A surface made mostly of polar and acidic side chains is a difficult thing to bind. Its groups are already well served by water, and a binder must replace the hydrogen bonds it displaces while finding enough nonpolar surface to pack against. The target here, a bacterial BON domain-containing protein, poses this problem across a site of helices and loops, and the binder is an antibody Fv. All structures and effects described come from computational prediction and may not reflect real binding.

The target sequence is: MDQSNDPADVEMTRKIRDAITSSEGLSVNARNVKVITQGGSVVLRGPVESEQEKQTIESIARNAAGGGRVDNQLEVAPGT

The starting Fv is: VH: QVQLQQSGADLVRPGASVKLSCTASGFTSTSYYMHWVKQRPEQGLEWIGRIYPRSGDTKYAPKFQDKATLTADTSSNTAYLQLSSLTSEDTAVYYCGRDLNIDSWGQGTTLTVSS VL: DIVMTQSQKLMSTSVGDRVSITCKASQIINVMLAWYQQKPGQSPKPLIYLVSNRHTGVPDRFTGSGSGTDFTLTINNVQSDDLADYFCLQRHKAGRTFGAGTKLELK

Backbone model:
Amino acid sequence: MDQSNDPADVEMTRKIRDAITSSEGLSVNARNVKVITQGGSVVLRGPVESEQEKQTIESIARNAAGGGRVDNQLEVAPGT
Amino acid sequence: QVQLQQSGADLVRPGASVKLSCTASGFTSTSYYMHWVKQRPEQGLEWIGRIYPRSGDTKYAPKFQDKATLTADTSSNTAYLQLSSLTSEDTAVYYCGRDLNIDSWGQGTTLTVSS
Amino acid sequence: DIVMTQSQKLMSTSVGDRVSITCKASQIINVMLAWYQQKPGQSPKPLIYLVSNRHTGVPDRFTGSGSGTDFTLTINNVQSDDLADYFCLQRHKAGRTFGAGTKLELK
């Protein structure tokens, strides 16, 4: 899935990025995960430090997507 | 599954310093945050700060920035809260909590600061 | 600092009732809201993380809802074991702050 240029998808990515960077305690890896939006769907990619970080970013994405699909491809890779 | 064991109750004089400890067991991951929380009956729960033991990275609530120092020893899975220049306002129960969601809590350490 | 307001300091209920405990943030905190239970002489116990996710071992009669600034913990079919203090916690940015708590007691 490639990032859409549709204004609604771009705004969704912005909201998700803002919420991730505003979350207290996320690791550098978690703050740098890739967020891709297209047609109201979200894909999340990259390493995170824990299952709790993975769940945090998923919840942020689901809140922003409303009823849209969230494909959580984040990988728990401690120490990266 | 994580168990957090805190150091015992302490009675100290005003002006002194104290170092409280929190030791984790029953968990094999080395990637975790350790938090410290102060509780007084009329002031409720106050987040002091947290440390990422592997890197030593810390963050403090502004109220505690000049009061508390967080350290950790990853070889013993122990986190420490040092409180300096103690006053009666520091009399409280202090909890440690583990992980991003603070989903494991120690039993609490009662600190009494008394003349 | 983000202030978390629990306007209900004390709530009286009966076994079997449905109760709702509210928590309001002084600014938008997205989904960065958790709930804790504390009984006298005990440490806080986690109930809910990220608004609506139950921690392991928490009965499904506990549900969380809300987003943005307004959040609710609902306890269906209250049991005597549920009589405790309940605190919300935000972790949006700049640190973490707790609500002042809501005590749930029997009528």

Numbering runs sequentially along each chain and follows no antibody scheme. Binder residues are labelled VH or VL, and the others belong to the target. In the starting model, the target loop from Ser23 to Ser27 meets both antibody chains, with Glu24 paired to VH Arg50 and VL Arg96. CDR-H3 gathers around Gln52, while CDR-L1 and CDR-L2 cover the helical face from Gln55 to Asn63. Each variant is made from, and compared with, the best design so far, called the baseline.

VL Val31 to Ile, in CDR-L1, is predicted to leave binding essentially as it is. Both side chains rest on Ser59, Ile60 and Asn63, so the extra carbon finds no new partner. Nearby, VL Met32 loses contact with Thr56, and VL His92 loses a backbone hydrogen bond to Ser23. Valine is retained.

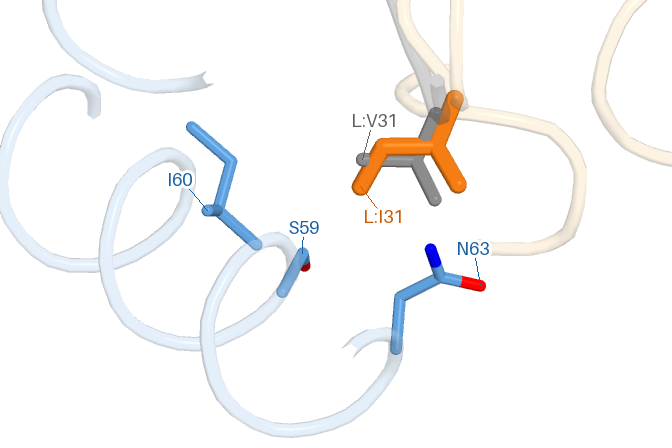
VL Val31 to Ile beside Ser59, Ile60 and Asn63, with the old side chain in gray, the new one in orange and target residues in blue. These views use one predicted model apiece and draw its polar contacts as dashes; a bond that most other predictions lack is treated as absent in the text.

The variant combining VH Tyr52 to Arg and VH Asp99 to Asn is expected to bind more tightly than the baseline. In CDR-H2, the tyrosine only grazes Glu49, whereas the long, positively charged arginine forms a salt bridge with it. In CDR-H3, the aspartate packs against Gln52 and the asparagine scarcely reaches it. Adding a positive charge and removing a negative one could each suit this acidic site, so neither mutation can be credited alone. Both enter the baseline.

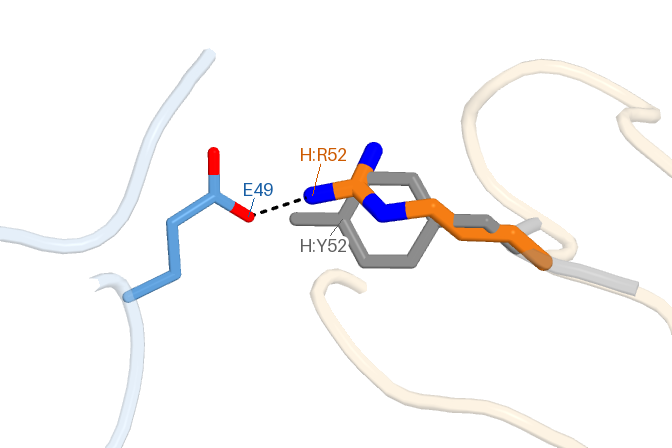
VH Tyr52 to Arg, shown with Glu49 of the target.

With VH Arg50 to Phe, the Fv performs far worse than the baseline in the prediction. This CDR-H2 arginine forms a salt bridge with Glu24, while the phenylalanine makes no stable contact with the target. VH Lys59 takes up a salt bridge to Glu24, but VL Arg91 loses its backbone hydrogen bond to that residue and VL Arg96 stops packing against it. An aromatic ring apparently cannot replace the charge, and it seems to unsettle the surrounding contacts. The arginine stays.

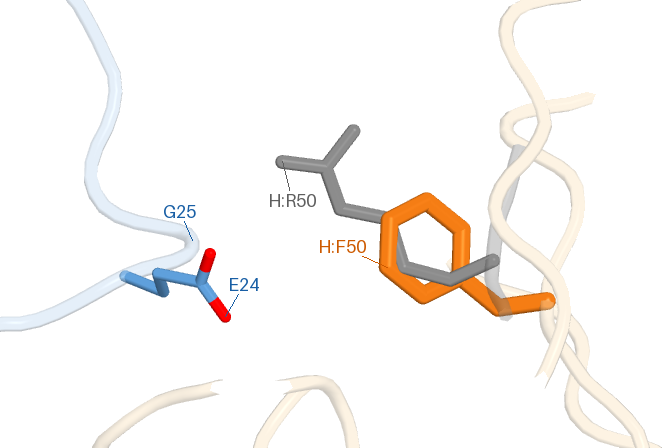
VH Arg50 to Phe, shown with Glu24 and Gly25 of the target.

Applied to the baseline, VL Asn30 to Ile is computed to be neutral for binding. The asparagine, in CDR-L1, lies at the fringe of Ala19, Ile60 and Asn63. Isoleucine packs against Ala19 and Asn63, and VL Arg91 gains a hydrogen bond to Ser23, yet these added contacts bring no clear advantage. The mutation is not kept.

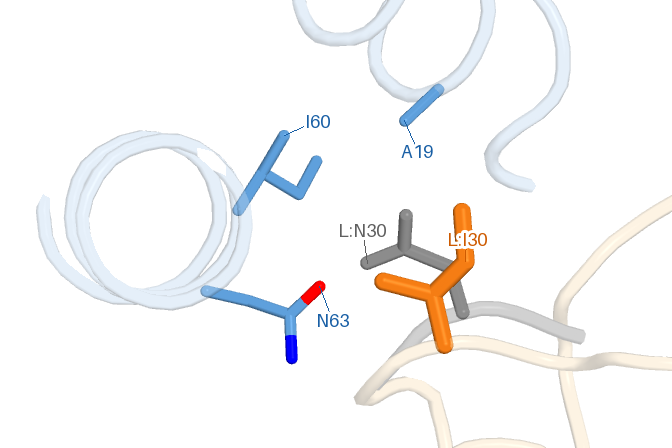
VL Asn30 to Ile, shown with Ala19, Ile60 and Asn63 of the target.

Taken alone, VL His92 to Tyr is predicted to tighten binding. In the current baseline this CDR-L3 histidine only brushes Ser22 and Glu24. Tyrosine packs against Ala19 and Ser22, although VH Arg54 loses a contact with Thr80 elsewhere. Small side chains leave a helix surface accessible, and the larger ring probably helps by covering it. The tyrosine joins the baseline.

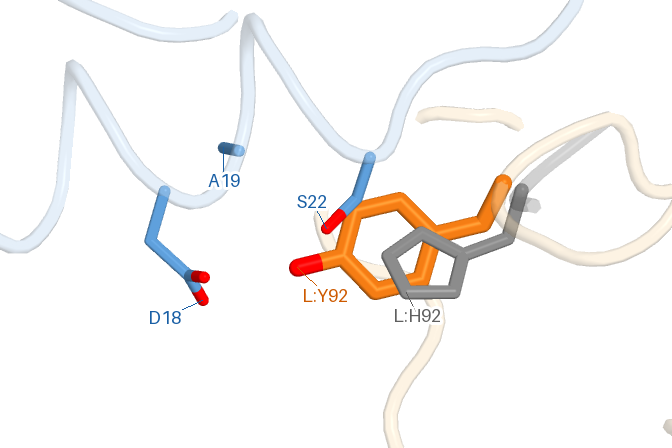
VL His92 to Tyr, shown with Asp18, Ala19 and Ser22 of the target.

VL Asn30 to Ile, now made alongside VL Tyr92, leaves predicted binding unchanged. Here isoleucine, like asparagine, only skims Ala19, Ile60 and Asn63, and the neighbouring VL Val31 loses its packing against Ile60. Position 30 appears too peripheral for this hydrophobic substitution to pay in either background, and asparagine remains.

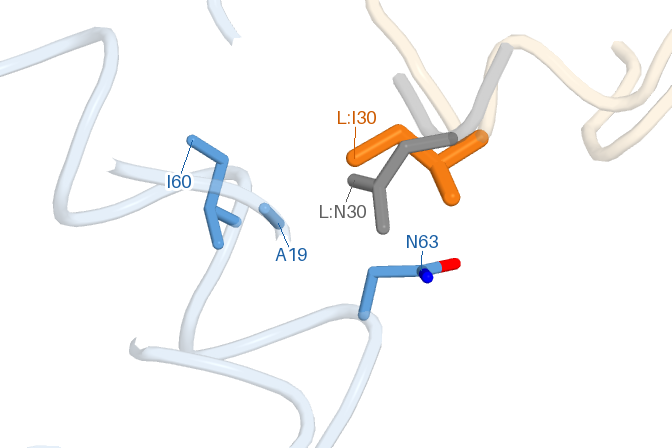
VL Asn30 to Ile in the updated baseline, shown with Ala19, Ile60 and Asn63 of the target.

The VH Asn101 to Gln variant is expected to bind about as well as the baseline. Either CDR-H3 residue packs against Gln52 and hydrogen-bonds to it through the binder's backbone. Because that bond does not use the side chain, it is reasonable that lengthening the amide by a methylene matters little. The baseline is unchanged.

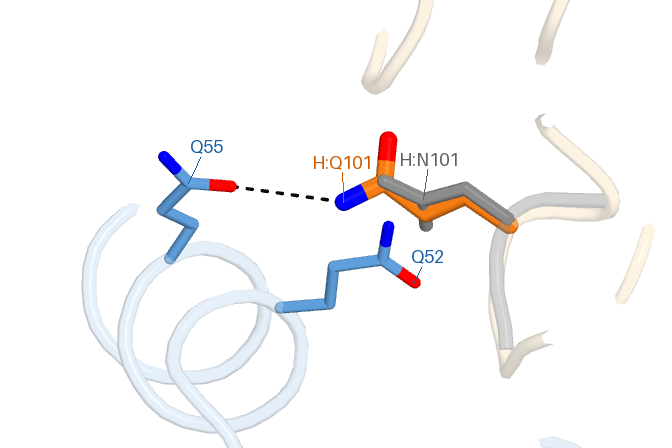
VH Asn101 to Gln, shown with Gln52 and Gln55 of the target.

With VL Val31 to Phe, the modelled Fv performs far worse than the baseline. The ring touches the same Ser59, Ile60 and Asn63 as valine, but its surroundings shift. VL Met32 loses Thr56, VL Leu50 loses Gln55, and VL Tyr92 loses Ala19, and new hydrogen bonds from CDR-L3 to Ser22 and Glu24 do not compensate. Since isoleucine is tolerated, the likely explanation is that phenylalanine is too bulky to let VL sit properly on the helices. Valine stays.

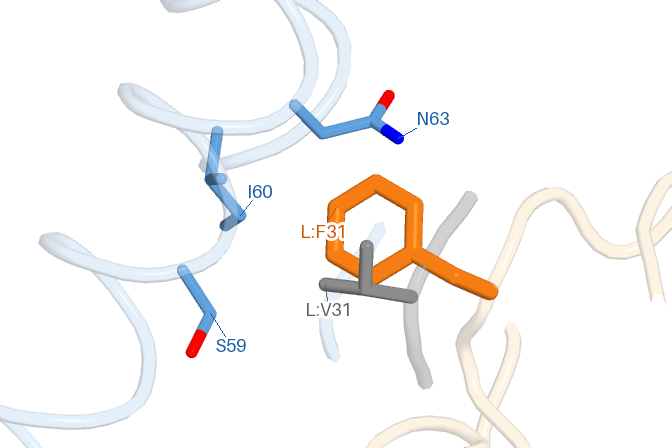
VL Val31 to Phe, shown with Ser59, Ile60 and Asn63 of the target.

Applied together, VH Ser31 to Thr and VL Gly95 to Asn are predicted to disfavor binding. The CDR-H1 serine hydrogen-bonds to Glu49, whereas threonine only grazes Glu49 and Gly79. The CDR-L3 glycine lies just within reach of Glu24, and asparagine makes no lasting target contact. VL Arg91 also loses its backbone bond to Glu24, VL Arg96 its packing there, and VL Tyr92 its contact with Ala19. These losses suggest that CDR-L3 is distorted without its flexible glycine, but this variant cannot separate the two mutations. Neither is kept.

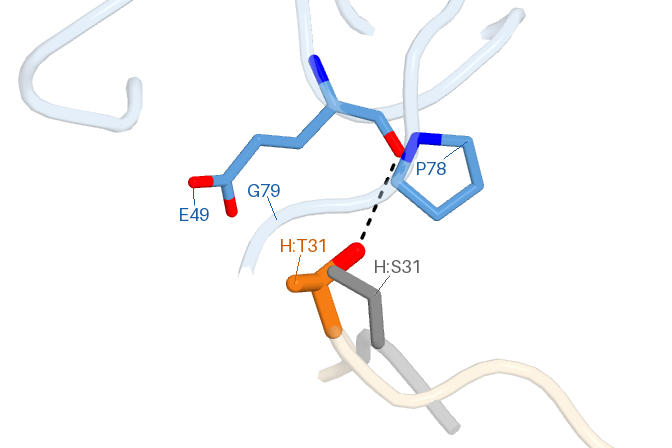
VH Ser31 to Thr, shown with Glu49, Pro78 and Gly79 of the target.

On its own, VH Tyr33 to Leu is expected to give tighter binding than the baseline. The CDR-H1 tyrosine packs on Gly25 and hydrogen-bonds to its backbone, and leucine keeps only the packing. VH Arg52, however, gives up its salt bridge with Glu49, hydrogen-bonds to the Gly25 backbone and packs against Ser27. VL Arg96 also gains a hydrogen bond to the backbone of Glu24. The smaller side chain plausibly makes room for arginine to engage the loop, so that a bond lost at one position is supplied from another. Leucine enters the baseline.

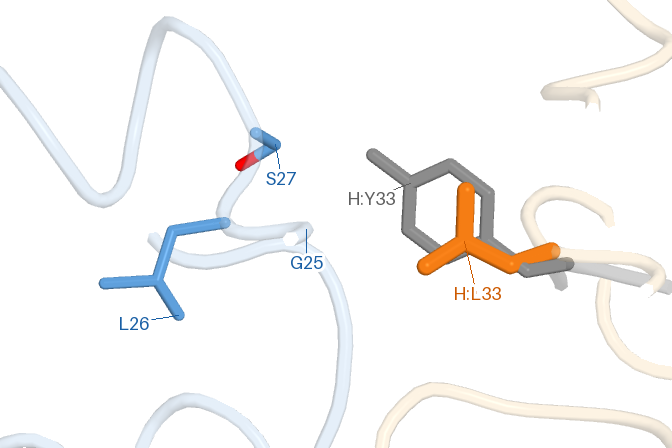
VH Tyr33 to Leu, shown with Gly25, Leu26 and Ser27 of the target.

VH Leu100 to Pro, combined with VL Gly95 to Asp, greatly weakens predicted binding. The CDR-H3 leucine packs against Gly25, Gln52 and Glu53 and makes a backbone hydrogen bond to Gln52, while the glycine sits close to Glu24. The variant cannot be placed reliably on the target, so its contacts are unknown. Proline restricts the backbone and lacks an amide hydrogen, and aspartate would bring negative charge near Glu24. Either could be responsible, and both are discarded.

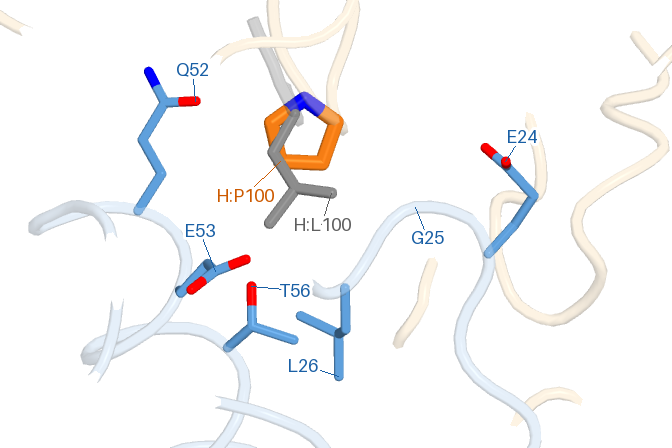
VH Leu100 to Pro, with the variant laid onto the earlier design's pose beside Glu24, Gly25, Leu26, Gln52, Glu53 and Thr56 of the target.

The VH Asp103 to Leu variant is expected to bind less tightly than the baseline. The CDR-H3 aspartate hydrogen-bonds to Gln52, whereas leucine can only pack against it. A new backbone bond between VL Lys93 and Ser22 does not make up the difference. The glutamine amide apparently prefers a polar partner here, even a negatively charged one on this acidic target. Aspartate is retained.

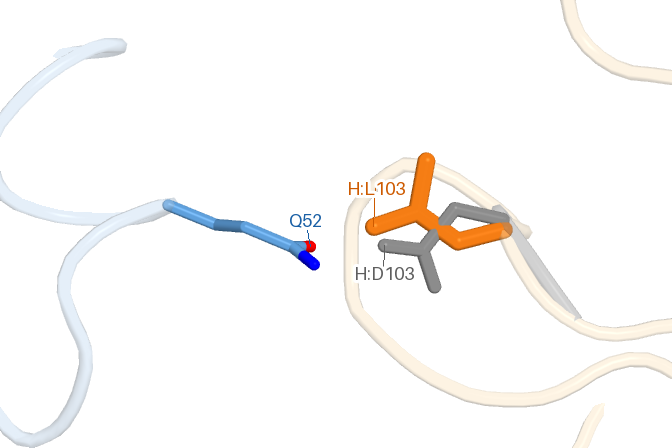
VH Asp103 to Leu, shown with Gln52 of the target.

With VH Arg50 to Met, the Fv is computed to perform worse than the baseline. Methionine packs against Glu24 and Gly25 but cannot form the salt bridge. VH Lys59 again pairs with Glu24, and VL Tyr92 gains a backbone bond to it, while VH Trp47 loses its packing there and VL Arg91 its backbone bond. Both uncharged replacements fall short, which suggests that position 50 supplies a well-placed charge as well as filling space. Arginine stays.

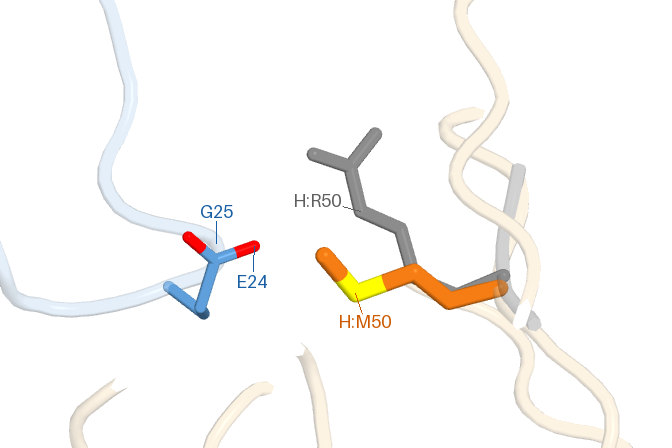
VH Arg50 to Met, shown with Glu24 and Gly25 of the target.

Applied to the baseline, VH Asn99 to Ser is neutral in the prediction. Serine forms a hydrogen bond to Gln52, which asparagine hardly touches. The new bond brings no evident gain, perhaps because it merely replaces one with water. Asparagine remains.

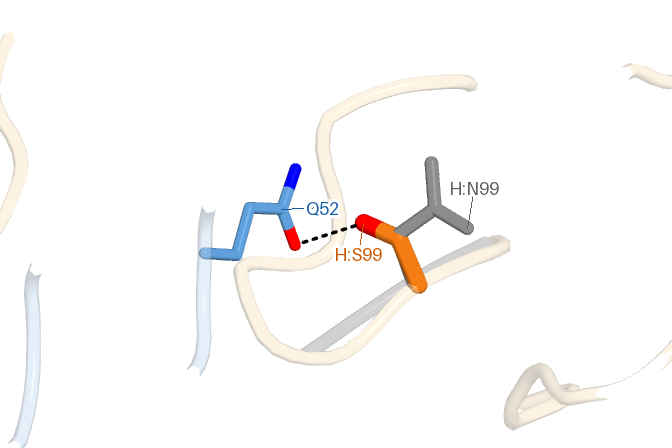
VH Asn99 to Ser, shown with Gln52 of the target.

Taken alone, VH Ser31 to Thr is expected to bind about as tightly as the baseline. Serine now only packs against Glu49, and threonine has no persistent target contact, so that packing seems dispensable. This points toward VL Gly95 to Asn as the cause of the earlier paired loss, though not conclusively, since the serine was then making a hydrogen bond in a different baseline. Serine is kept.

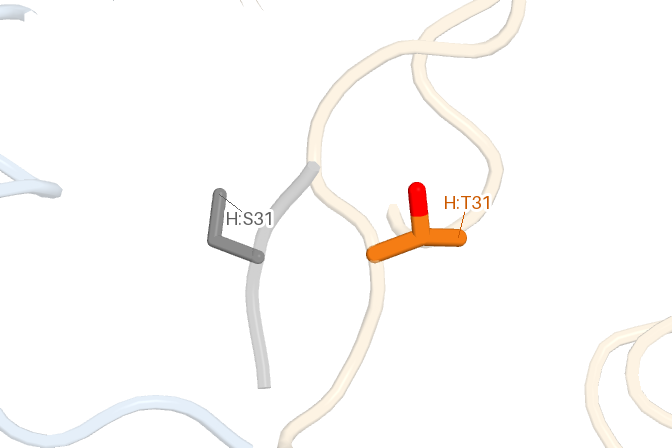
VH Ser31 to Thr, with the old binder laid onto the new pose and no target residue near enough to draw.

VL Lys93 to Val, in CDR-L3, leaves predicted binding about the same. Lysine packs against Ser22, valine only brushes it, and VL Tyr49 loses contact with Gln55. The lysine forms no salt bridge with the target, which may explain why its charge can be spared. The baseline stands.

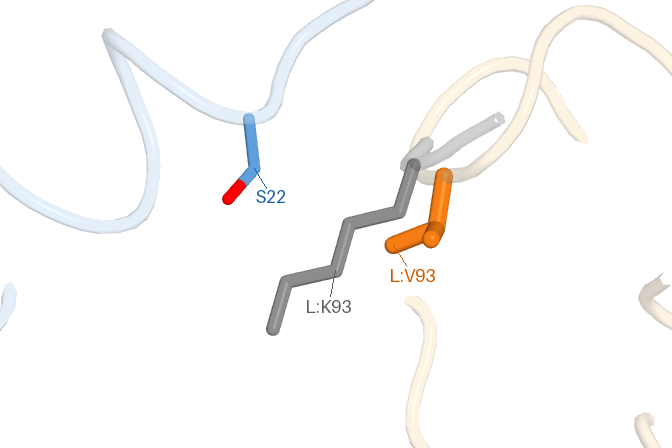
VL Lys93 to Val, shown with Ser22 of the target.

The best design carries VH Tyr33 to Leu, VH Tyr52 to Arg, VH Asp99 to Asn and VL His92 to Tyr. It is predicted to bind far better than the starting Fv, with a confidently modelled interface.

Its sequence is: VH: QVQLQQSGADLVRPGASVKLSCTASGFTSTSYLMHWVKQRPEQGLEWIGRIRPRSGDTKYAPKFQDKATLTADTSSNTAYLQLSSLTSEDTAVYYCGRNLNIDSWGQGTTLTVSS VL: DIVMTQSQKLMSTSVGDRVSITCKASQIINVMLAWYQQKPGQSPKPLIYLVSNRHTGVPDRFTGSGSGTDFTLTINNVQSDDLADYFCLQRYKAGRTFGAGTKLELK

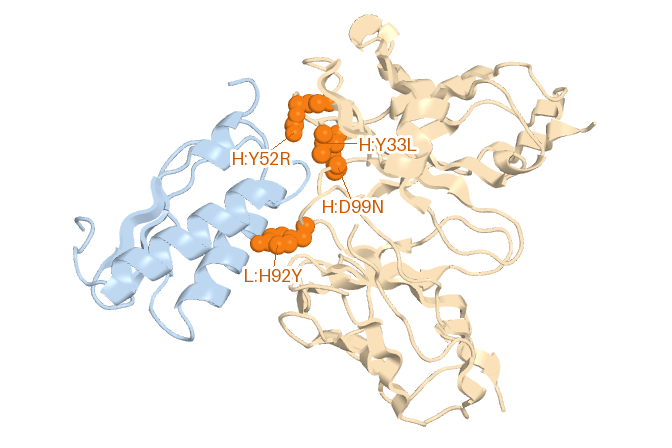
The whole final complex, with the target in pale blue, the binder in pale orange and side chains that differ from the start as orange spheres.

The predictions favor a binder organized around the target's Glu24 and Gly25. Glu24 is held by salt bridges from VH Arg50 and VL Arg96, packing from VH Trp47 and the backbone of VL Arg91. Beside Gly25, leucine is preferred to tyrosine at VH 33, with VH Arg52 bonding to the loop backbone. Gln52 is served by VH Leu100, the backbone at VH 101 and a hydrogen-bonding side chain, aspartate, at VH 103. On the helices, the models favor valine or isoleucine at VL 31, alongside VL Met32 and VL Leu50, and a tyrosine at VL 92 over Ala19 and Ser22.

The substitutions tried at VL 30, VL 93, VH 31 and VH 101, and serine at VH 99, make little predicted difference on their own. The models disfavor hydrophobic replacements for VH Arg50 or VH Asp103 and an aromatic ring at VL 31. VL Gly95 and VH Leu100 are also best preserved, although the evidence for each comes only from paired mutations.